# Minibinder variants against a Streptomyces carrier domain-containing protein

The target is a carrier domain-containing protein from Streptomyces, or possibly one domain of it.

Target sequence: MSSPTVEKTDAGPSPLELTAWLTERIATHLEMPAEDIRTDEPLGAYGLDSIYALTVVAEIEDHLGVTLEPTVMWDEPTVAGLVDIILAELPLAA

Starting binder sequence: SPVAFNGNESRAEALEILSDIARDMFSIIKELAQLPPDSPRARALTRRLHKDAVDFDEVVEYLANN

A model of the two together, with the target as the first chain:
């Protein structure tokens, strides 16, 4: 028997959806194809400066309703690291 | 500048300044999305955003060195 199931459509984004969304936001700011961004690469390698990095943080907060420390981009500067931090801040669906 | 950073702050003080600058930048980004890009207000906000970015980078460098 599987665990009692919370319907996935009742929760926020899945890790995969969040990764795709975040990658697309970063690619848009960098004016490059999203497929060229690796989730385990430090974002500084792509030339993401502080304005763009903080724009991404602001978009995350606004889109998902979470609160992030601005230093998050300097602690875990990969897409994968940001996804982990964001998932930890999301409330579970009721 | 709207944020006073002197270069002798404690780590906690510097992190608070960083957060304040980031919140001002968030506010500017959101307002710019609602404005015509060529309006006098949008141009003024863009200048403030870039100054905030310089100030933010300065605090980040301070924290990395202290």
């Amino acid at each position: 028997m599987s665990s009692p199931t919370v319907e996935k459509t009742d929760a926020g984004p899945s890790p995969l959806e969040l990764t795709a969304w975040l990658t697309e936001r970063i690619a848009t700011h960098l004016e490059m194809p999203a497929e060229d961004i690796r989730t385990d690469e430090p974002l500084g390698a792509y030339g993401l400066d502080s304005i763009y990095a903080l724009t991404v943080v602001a978009e995350i907060e606004d889109h998902l309703g979470v609160t992030l420390e601005p230093t998050v981009m300097w602690d875990e500067p990969t897409v994968a690291g940001l996804v982990d931090i964001i998932l930890a801040e999301l409330p579970l669906a009721a | 500048s709207p944020v006073a950073f002197n270069g002798n702050e404690s780590r906690a003080e510097a992190l608070e300044i960083l957060s304040d600058i980031a919140r001002d930048m968030f506010s500017i980004i959101k307002e710019l999305a609602q404005l015509p890009p060529d309006s006098p207000r949008a141009r003024a906000l863009t200048r403030r955003l870039h100054k905030d970015a310089v100030d933010f980078d300065e605090v980040v460098e301070y924290l990395a060195n202290n």

All structures and binding changes here are computed predictions, not measurements.

## Trial 1

Changing binder Arg23 to Lys and Asp57 to His is predicted to be very harmful, so the starting design remains the baseline. Arg23 only grazes target Leu68, whereas Asp57 hydrogen-bonds to target Ser50. Losing that bond is a plausible cause, but the variant cannot be placed reliably on the target.

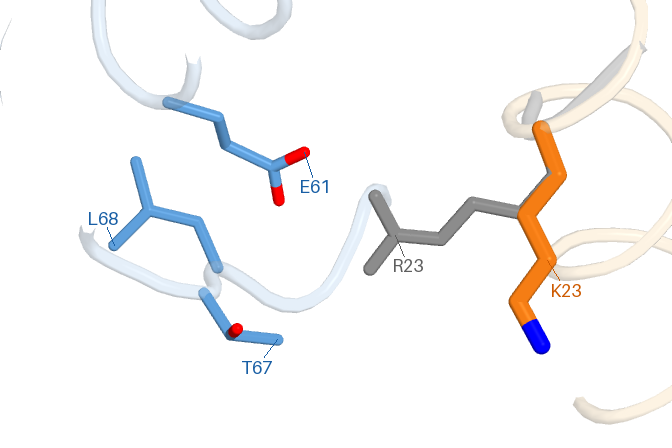
Arg23 to Lys, overlaid on the baseline pose, with the old side chain gray, the new one orange and target Glu61, Thr67 and Leu68 blue. Each close-up shows one of several predicted models, with close polar atoms joined by dashes; the text goes by what most predictions agree on, which may be fewer bonds.

## Trial 2

Glu16 to Gln with Arg23 to Gln gives a predicted gain, and both edits enter the baseline. Binder position 16 makes no lasting contact in either form. Gln23, also on the first helix, rests against target Pro70, where arginine only brushed target Leu68. This packing may explain the gain, though the edits are not tested separately.

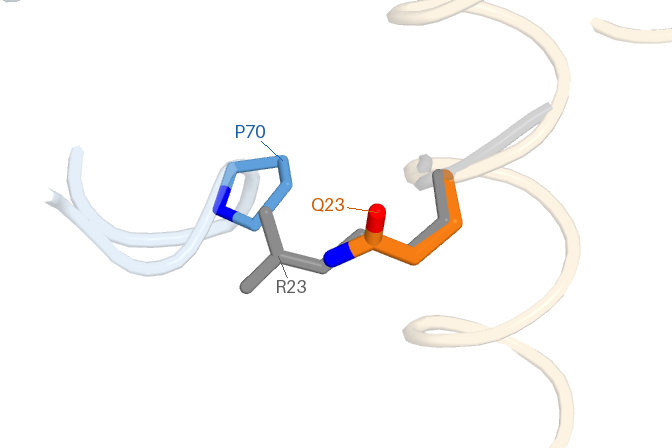
Arg23 to Gln beside target Pro70, with the old binder overlaid on the new pose.

## Trial 3

With Ile29 to Tyr and Ala53 to Tyr, predicted binding is much weaker. In the baseline, Ile29 lies against target Leu54 and Thr55, and Ala53, on the second helix, meets target Ile51. No dependable pose emerges for the variant, perhaps because large rings crowd a surface fitted to smaller side chains.

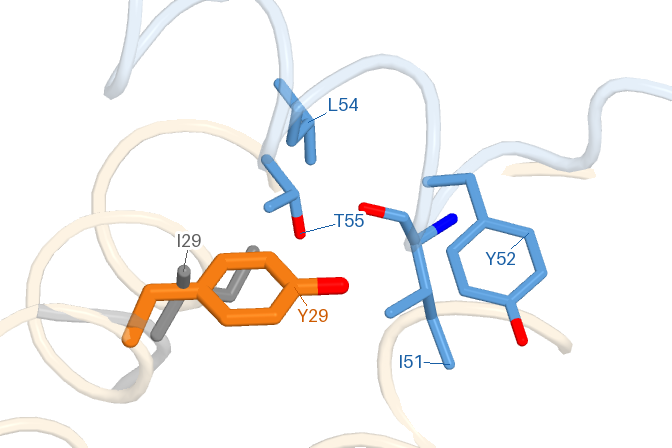
Ile29 to Tyr, overlaid on the baseline pose, with target Ile51, Tyr52, Leu54 and Thr55.

## Trial 4

Met25 to Asp with Ile29 to Tyr is far inferior by the score. Binder Met25 normally covers target Ile51 and Leu54, a hydrophobic patch where a carboxylate would be costly to bury. The tyrosine is also suspect, and the complex is too uncertain to separate their effects.

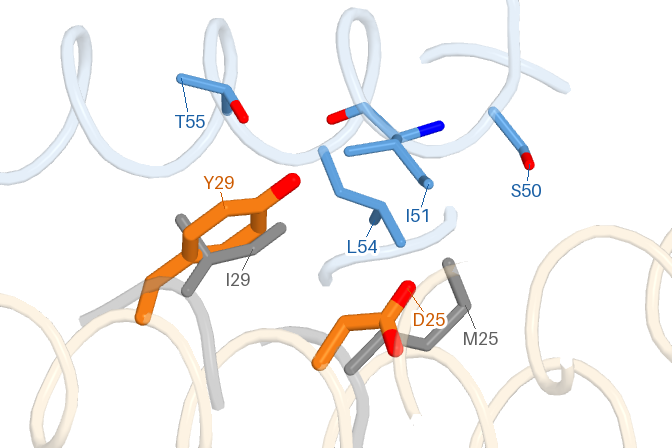
Met25 to Asp and Ile29 to Tyr, overlaid on the baseline pose, with target Ser50, Ile51, Leu54 and Thr55.

## Trial 5

Ser1 to Asn and Ile29 to Leu bring a large predicted loss, with no reliable binding mode. Binder Ser1 sits in a loop without a steady target contact, so suspicion falls on position 29. Leucine is as large as isoleucine but branches farther from the backbone, suggesting that shape matters against target Leu54 and Thr55.

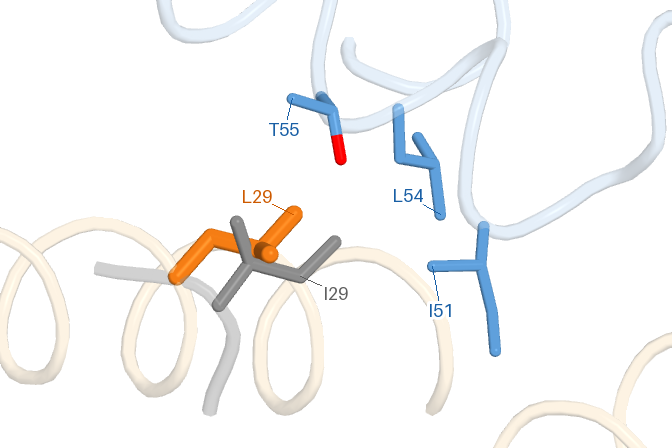
Ile29 to Leu beside target Ile51, Leu54 and Thr55.

## Trial 6

Lys30 to Ala with Phe56 to Tyr is predicted to be very harmful. Binder Lys30 touches target Ala58 and forms a salt bridge with target Glu61, while binder Phe56 sits against target Ser50, Thr71 and Trp74. Alanine removes the charge, and tyrosine adds a hydroxyl that may be hard to accommodate. Without a trustworthy pose, either could be responsible.

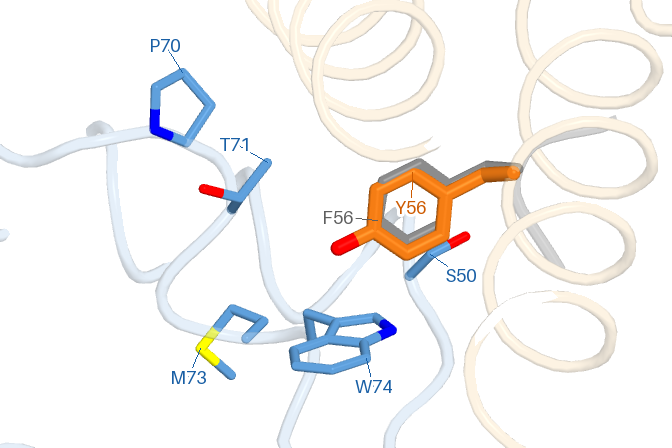
Phe56 to Tyr among target Ser50, Pro70, Thr71, Met73 and Trp74.

## Trial 7

After Phe26 to Val and Ile29 to Tyr, predicted binding is far weaker. The binder's Phe26 ring spans target Val57, Ala58, Glu61 and Pro70, more surface than valine is likely to reach. However, every variant carrying Tyr29 lacks a convincing pose, this one included, so valine's share of the loss is unknown.

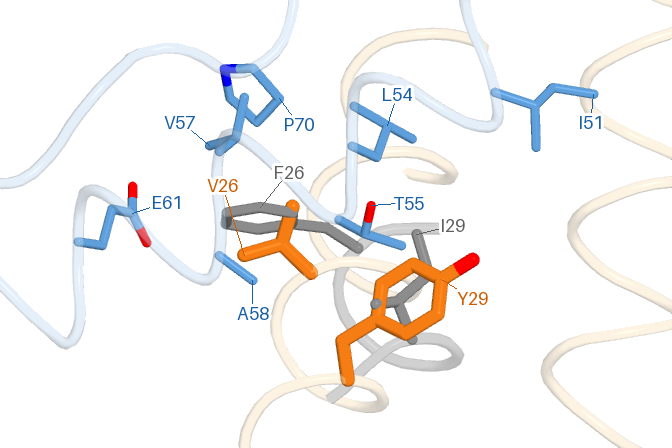
Phe26 to Val and Ile29 to Tyr with target Ile51, Leu54, Thr55, Val57, Ala58, Glu61 and Pro70.

## Trial 8

Leu18 to Arg with Gln23 to Arg is predicted to be helpful, and this variant becomes the baseline. Binder position 18 trades packing against target Thr71 for a salt bridge with target Asp75. The restored Arg23 keeps the contact with target Pro70 and pairs with target Glu69. Long, positive side chains appear to suit these acidic residues. Arg23 lacks its bridge in the starting design, so its value may depend on its surroundings.

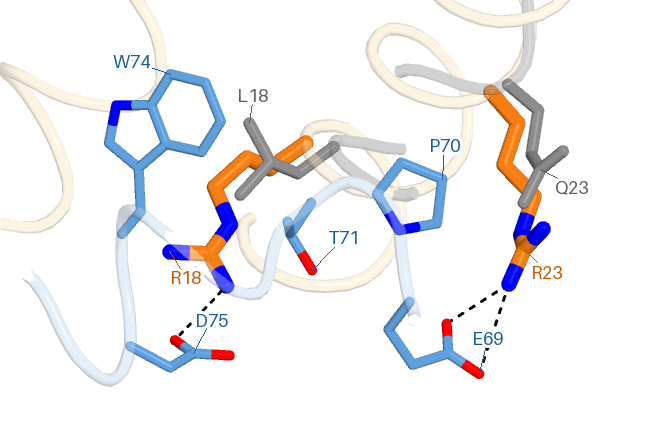
Leu18 to Arg and Gln23 to Arg with target Glu69, Pro70, Thr71, Trp74 and Asp75.

## Trial 9

Ile29 to Met and Asp55 to Ala produce a large predicted loss. Met29 retains the contacts with target Leu54 and Thr55 and adds target Ile51, while binder position 55 has no steady partner before or after. The contacts do not explain the result.

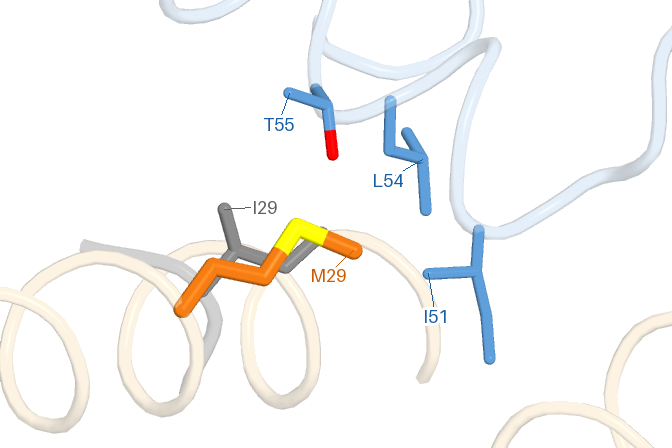
Ile29 to Met beside target Ile51, Leu54 and Thr55.

## Trial 10

Met25 to Ile with Ile29 to Met is far inferior by the score. Binder position 25 still meets target Leu54, while Met29 keeps target Leu54 but exchanges target Thr55 for Ile51. Both Met29 variants fare badly, hinting that a flexible chain is a poor substitute for compact, branched isoleucine, although each carries a second edit.

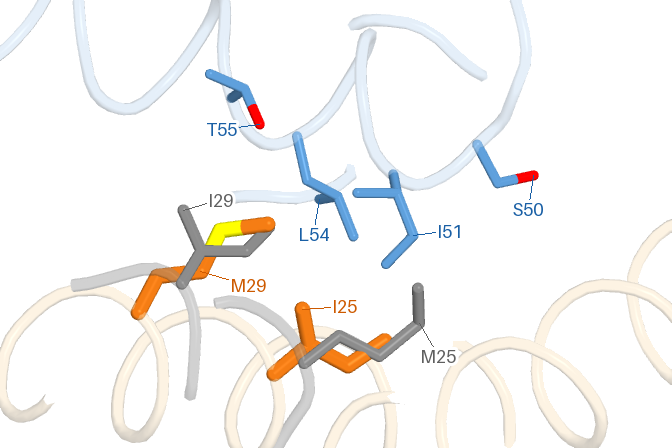
Met25 to Ile and Ile29 to Met with target Ser50, Ile51, Leu54 and Thr55.

## Trial 11

Arg18 to Val and Phe26 to Met make predicted binding much weaker. Val18 touches target Trp74 but cannot pair with target Asp75, and binder Arg23 also loses its bridge to target Glu69. Met26 keeps the ring's partners except target Glu61, and binder Ala22 now reaches target Leu54. The added packing apparently fails to compensate for the lost charge pairs.

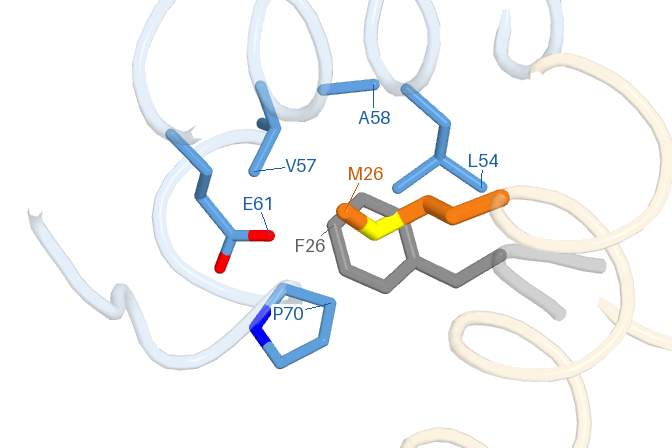
Phe26 to Met among target Leu54, Val57, Ala58, Glu61 and Pro70.

## Trial 12

Lys30 to Met with Phe56 to Ala is a large predicted loss. Met30 gives up the bridge to target Glu61 and only skims target Ala58. Ala56 still meets target Trp74 but leaves target Ser50, which also loses its hydrogen bond with binder Asp57. Binder Arg18, Ala22 and Met25 all gain contact with target Trp74, suggesting a shifted fit that does not replace what is lost.

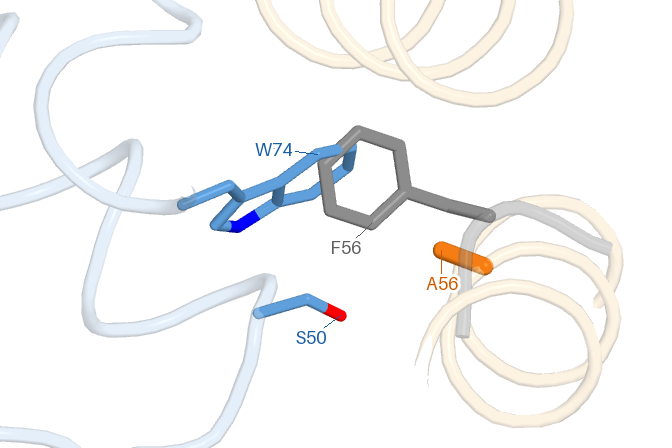
Phe56 to Ala beside target Ser50 and Trp74.

## Trial 13

Phe26 to Glu with Lys30 to Ala is predicted to be harmful. The ring's broad packing gives way to a negative charge near target Glu61, just as that residue loses its lysine partner. Ala30 makes no steady contact. New packing of binder Arg18 against target Thr71, and binder Ala22 against target Leu54 and Pro70, may soften the loss.

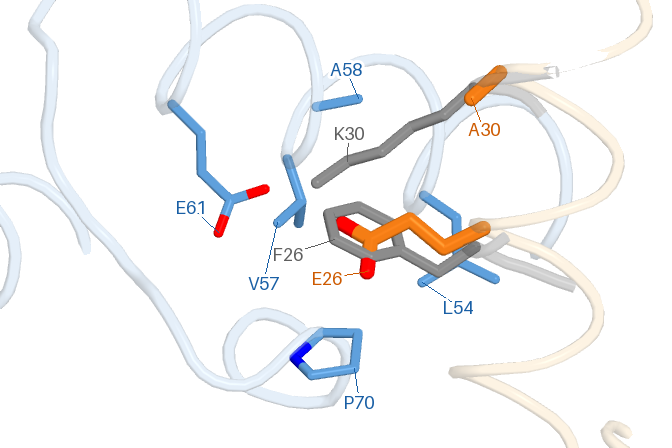
Phe26 to Glu and Lys30 to Ala with target Leu54, Val57, Ala58, Glu61 and Pro70.

## Trial 14

Ile29 to Leu with His50 to Arg is inferior by the score. Leu29 holds target Leu54 but lets go of Thr55, and Arg50 loses the histidine's contact with target Ile51. Either gap could matter, and the first agrees with the shape preference inferred in trial 5.

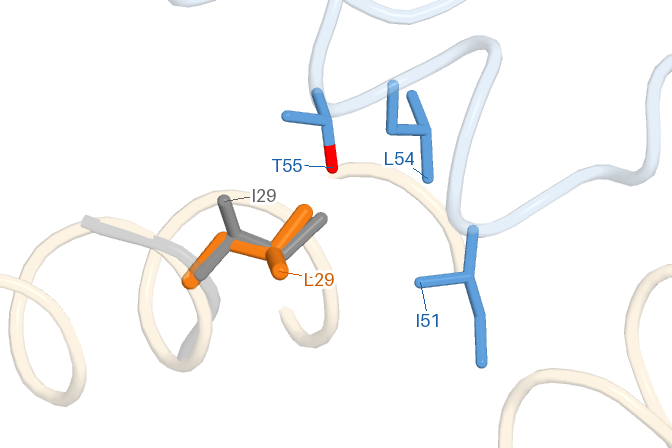
Ile29 to Leu beside target Ile51, Leu54 and Thr55.

## Trial 15

With Leu49 to Glu and Asp57 to Pro, predicted binding is far weaker, and the binder's placement becomes uncertain. Glutamate brings charge to a position that covers hydrophobic target Ile51. Proline cannot reproduce the aspartate's hydrogen bond to target Ser50 and may distort the binder's second helix.

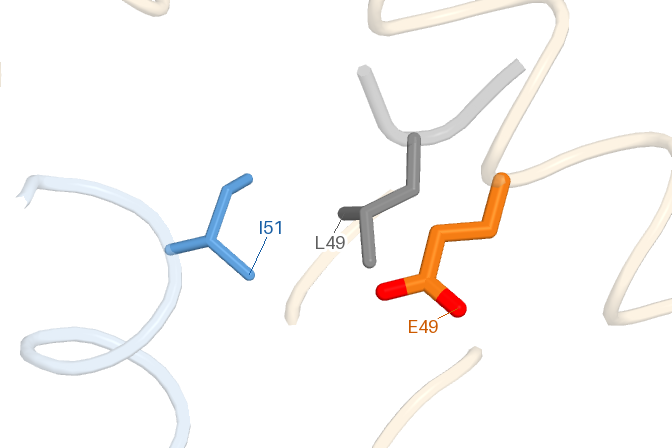
Leu49 to Glu beside target Ile51.

## Trial 16

Phe26 to Glu with Asp38 to Ser is predicted to be harmless, leaving the baseline unchanged. Binder position 38, in a loop, has no steady target contact either way. Glu26 again loses the ring's packing and approaches the like charge of target Glu61, perhaps offset by the same new binder Arg18 and Ala22 contacts as in trial 13. Lys30 is retained here, which points to its removal as the likelier cause of that earlier loss.

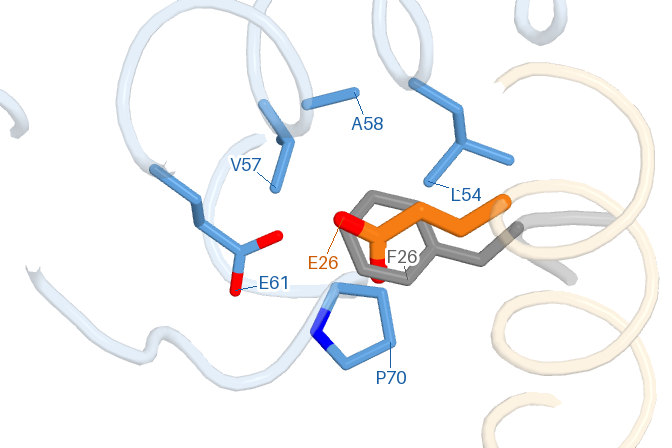
Phe26 to Glu among target Leu54, Val57, Ala58, Glu61 and Pro70.

## Trial 17

Phe26 to Glu and Lys30 to Glu give a predicted loss. Both new carboxylates lie near target Glu61, and its salt bridge is gone, although binder Arg18 and Ala22 pick up target Thr71 and Pro70, respectively. Since Glu26 is tolerated in trial 16, the charge reversal at position 30 is the more probable cause.

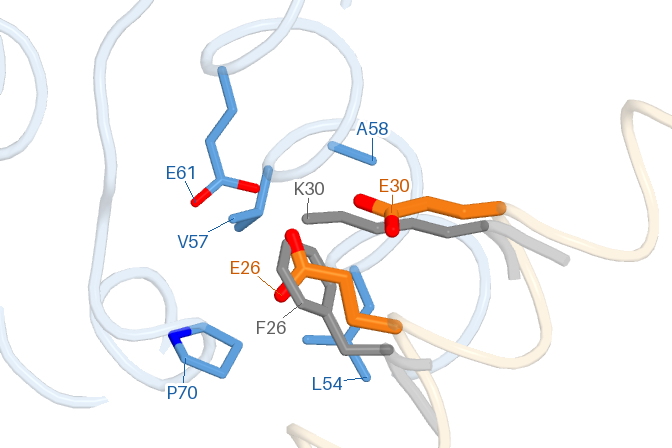
Phe26 to Glu and Lys30 to Glu with target Leu54, Val57, Ala58, Glu61 and Pro70.

## Trial 18

Changing Phe26 to Leu and the binder's own Glu61 to Asp leaves predicted binding about the same, and neither edit is kept. Leu26 retains target Val57, Ala58 and Pro70 but not target Leu54 or Glu61, while binder Arg18 gains target Thr71. Binder position 61 has no lasting contact in either form. A smaller hydrophobic side chain seems sufficient at position 26.

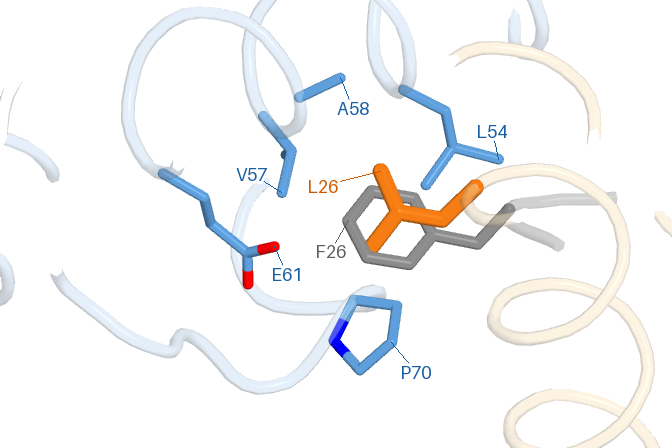
Phe26 to Leu among target Leu54, Val57, Ala58, Glu61 and Pro70.

## Trial 19

Leu49 to Phe with Asp57 to Thr is predicted to be very harmful, and no reliable complex results. Phenylalanine may be too bulky where leucine meets target Ile51, and neutral threonine may not sustain the hydrogen bond to target Ser50. As in trial 15, the two positions cannot be judged separately.

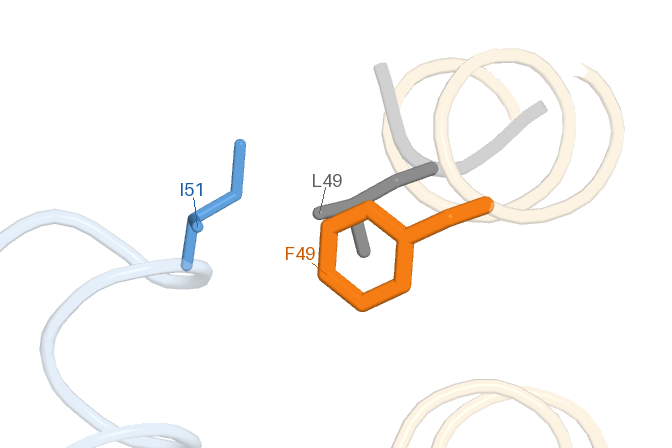
Leu49 to Phe beside target Ile51.

## Final design

The best design comes from trial 8 and is far superior to the start by the score. It carries Glu16 to Gln and Leu18 to Arg, with position 23 back at arginine.

Final binder sequence: SPVAFNGNESRAEALQIRSDIARDMFSIIKELAQLPPDSPRARALTRRLHKDAVDFDEVVEYLANN

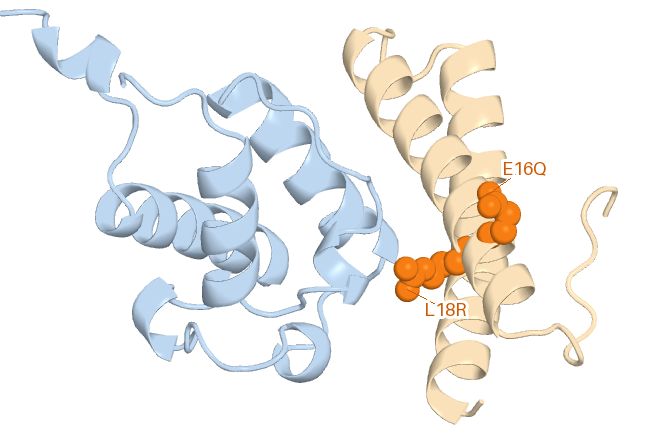
The final complex, with the target pale blue, the binder pale orange and side chains that differ from the start as orange spheres.

## What this target wants from a binder

The predictions favor a closely fitted hydrophobic center flanked by positive charges. On the binder's first helix, Arg18, Arg23 and Lys30 pair with target Asp75, Glu69 and Glu61, respectively. Binder Met25 and Ile29 cover target Leu54, with Ile29 also reaching target Thr55. Isoleucine looks preferred there, since every variant with leucine, methionine or tyrosine fares worse. Binder Phe26 packs broadly yet is more forgiving, with leucine and glutamate each tolerated in a variant that retains the three positive residues.

On the second helix, the predictions favor keeping binder Leu49, His50 and a small Ala53 around target Ile51, hydrophobic Phe56 and Val60 against target Trp74, and Asp57 as the hydrogen-bond partner of target Ser50.

Because the edits come in pairs, these preferences are inferences. They argue against adding bulk or charge beside target Ile51, reshaping binder position 29, replacing binder Phe56 or Asp57, and removing the positive partners of the target's acidic residues.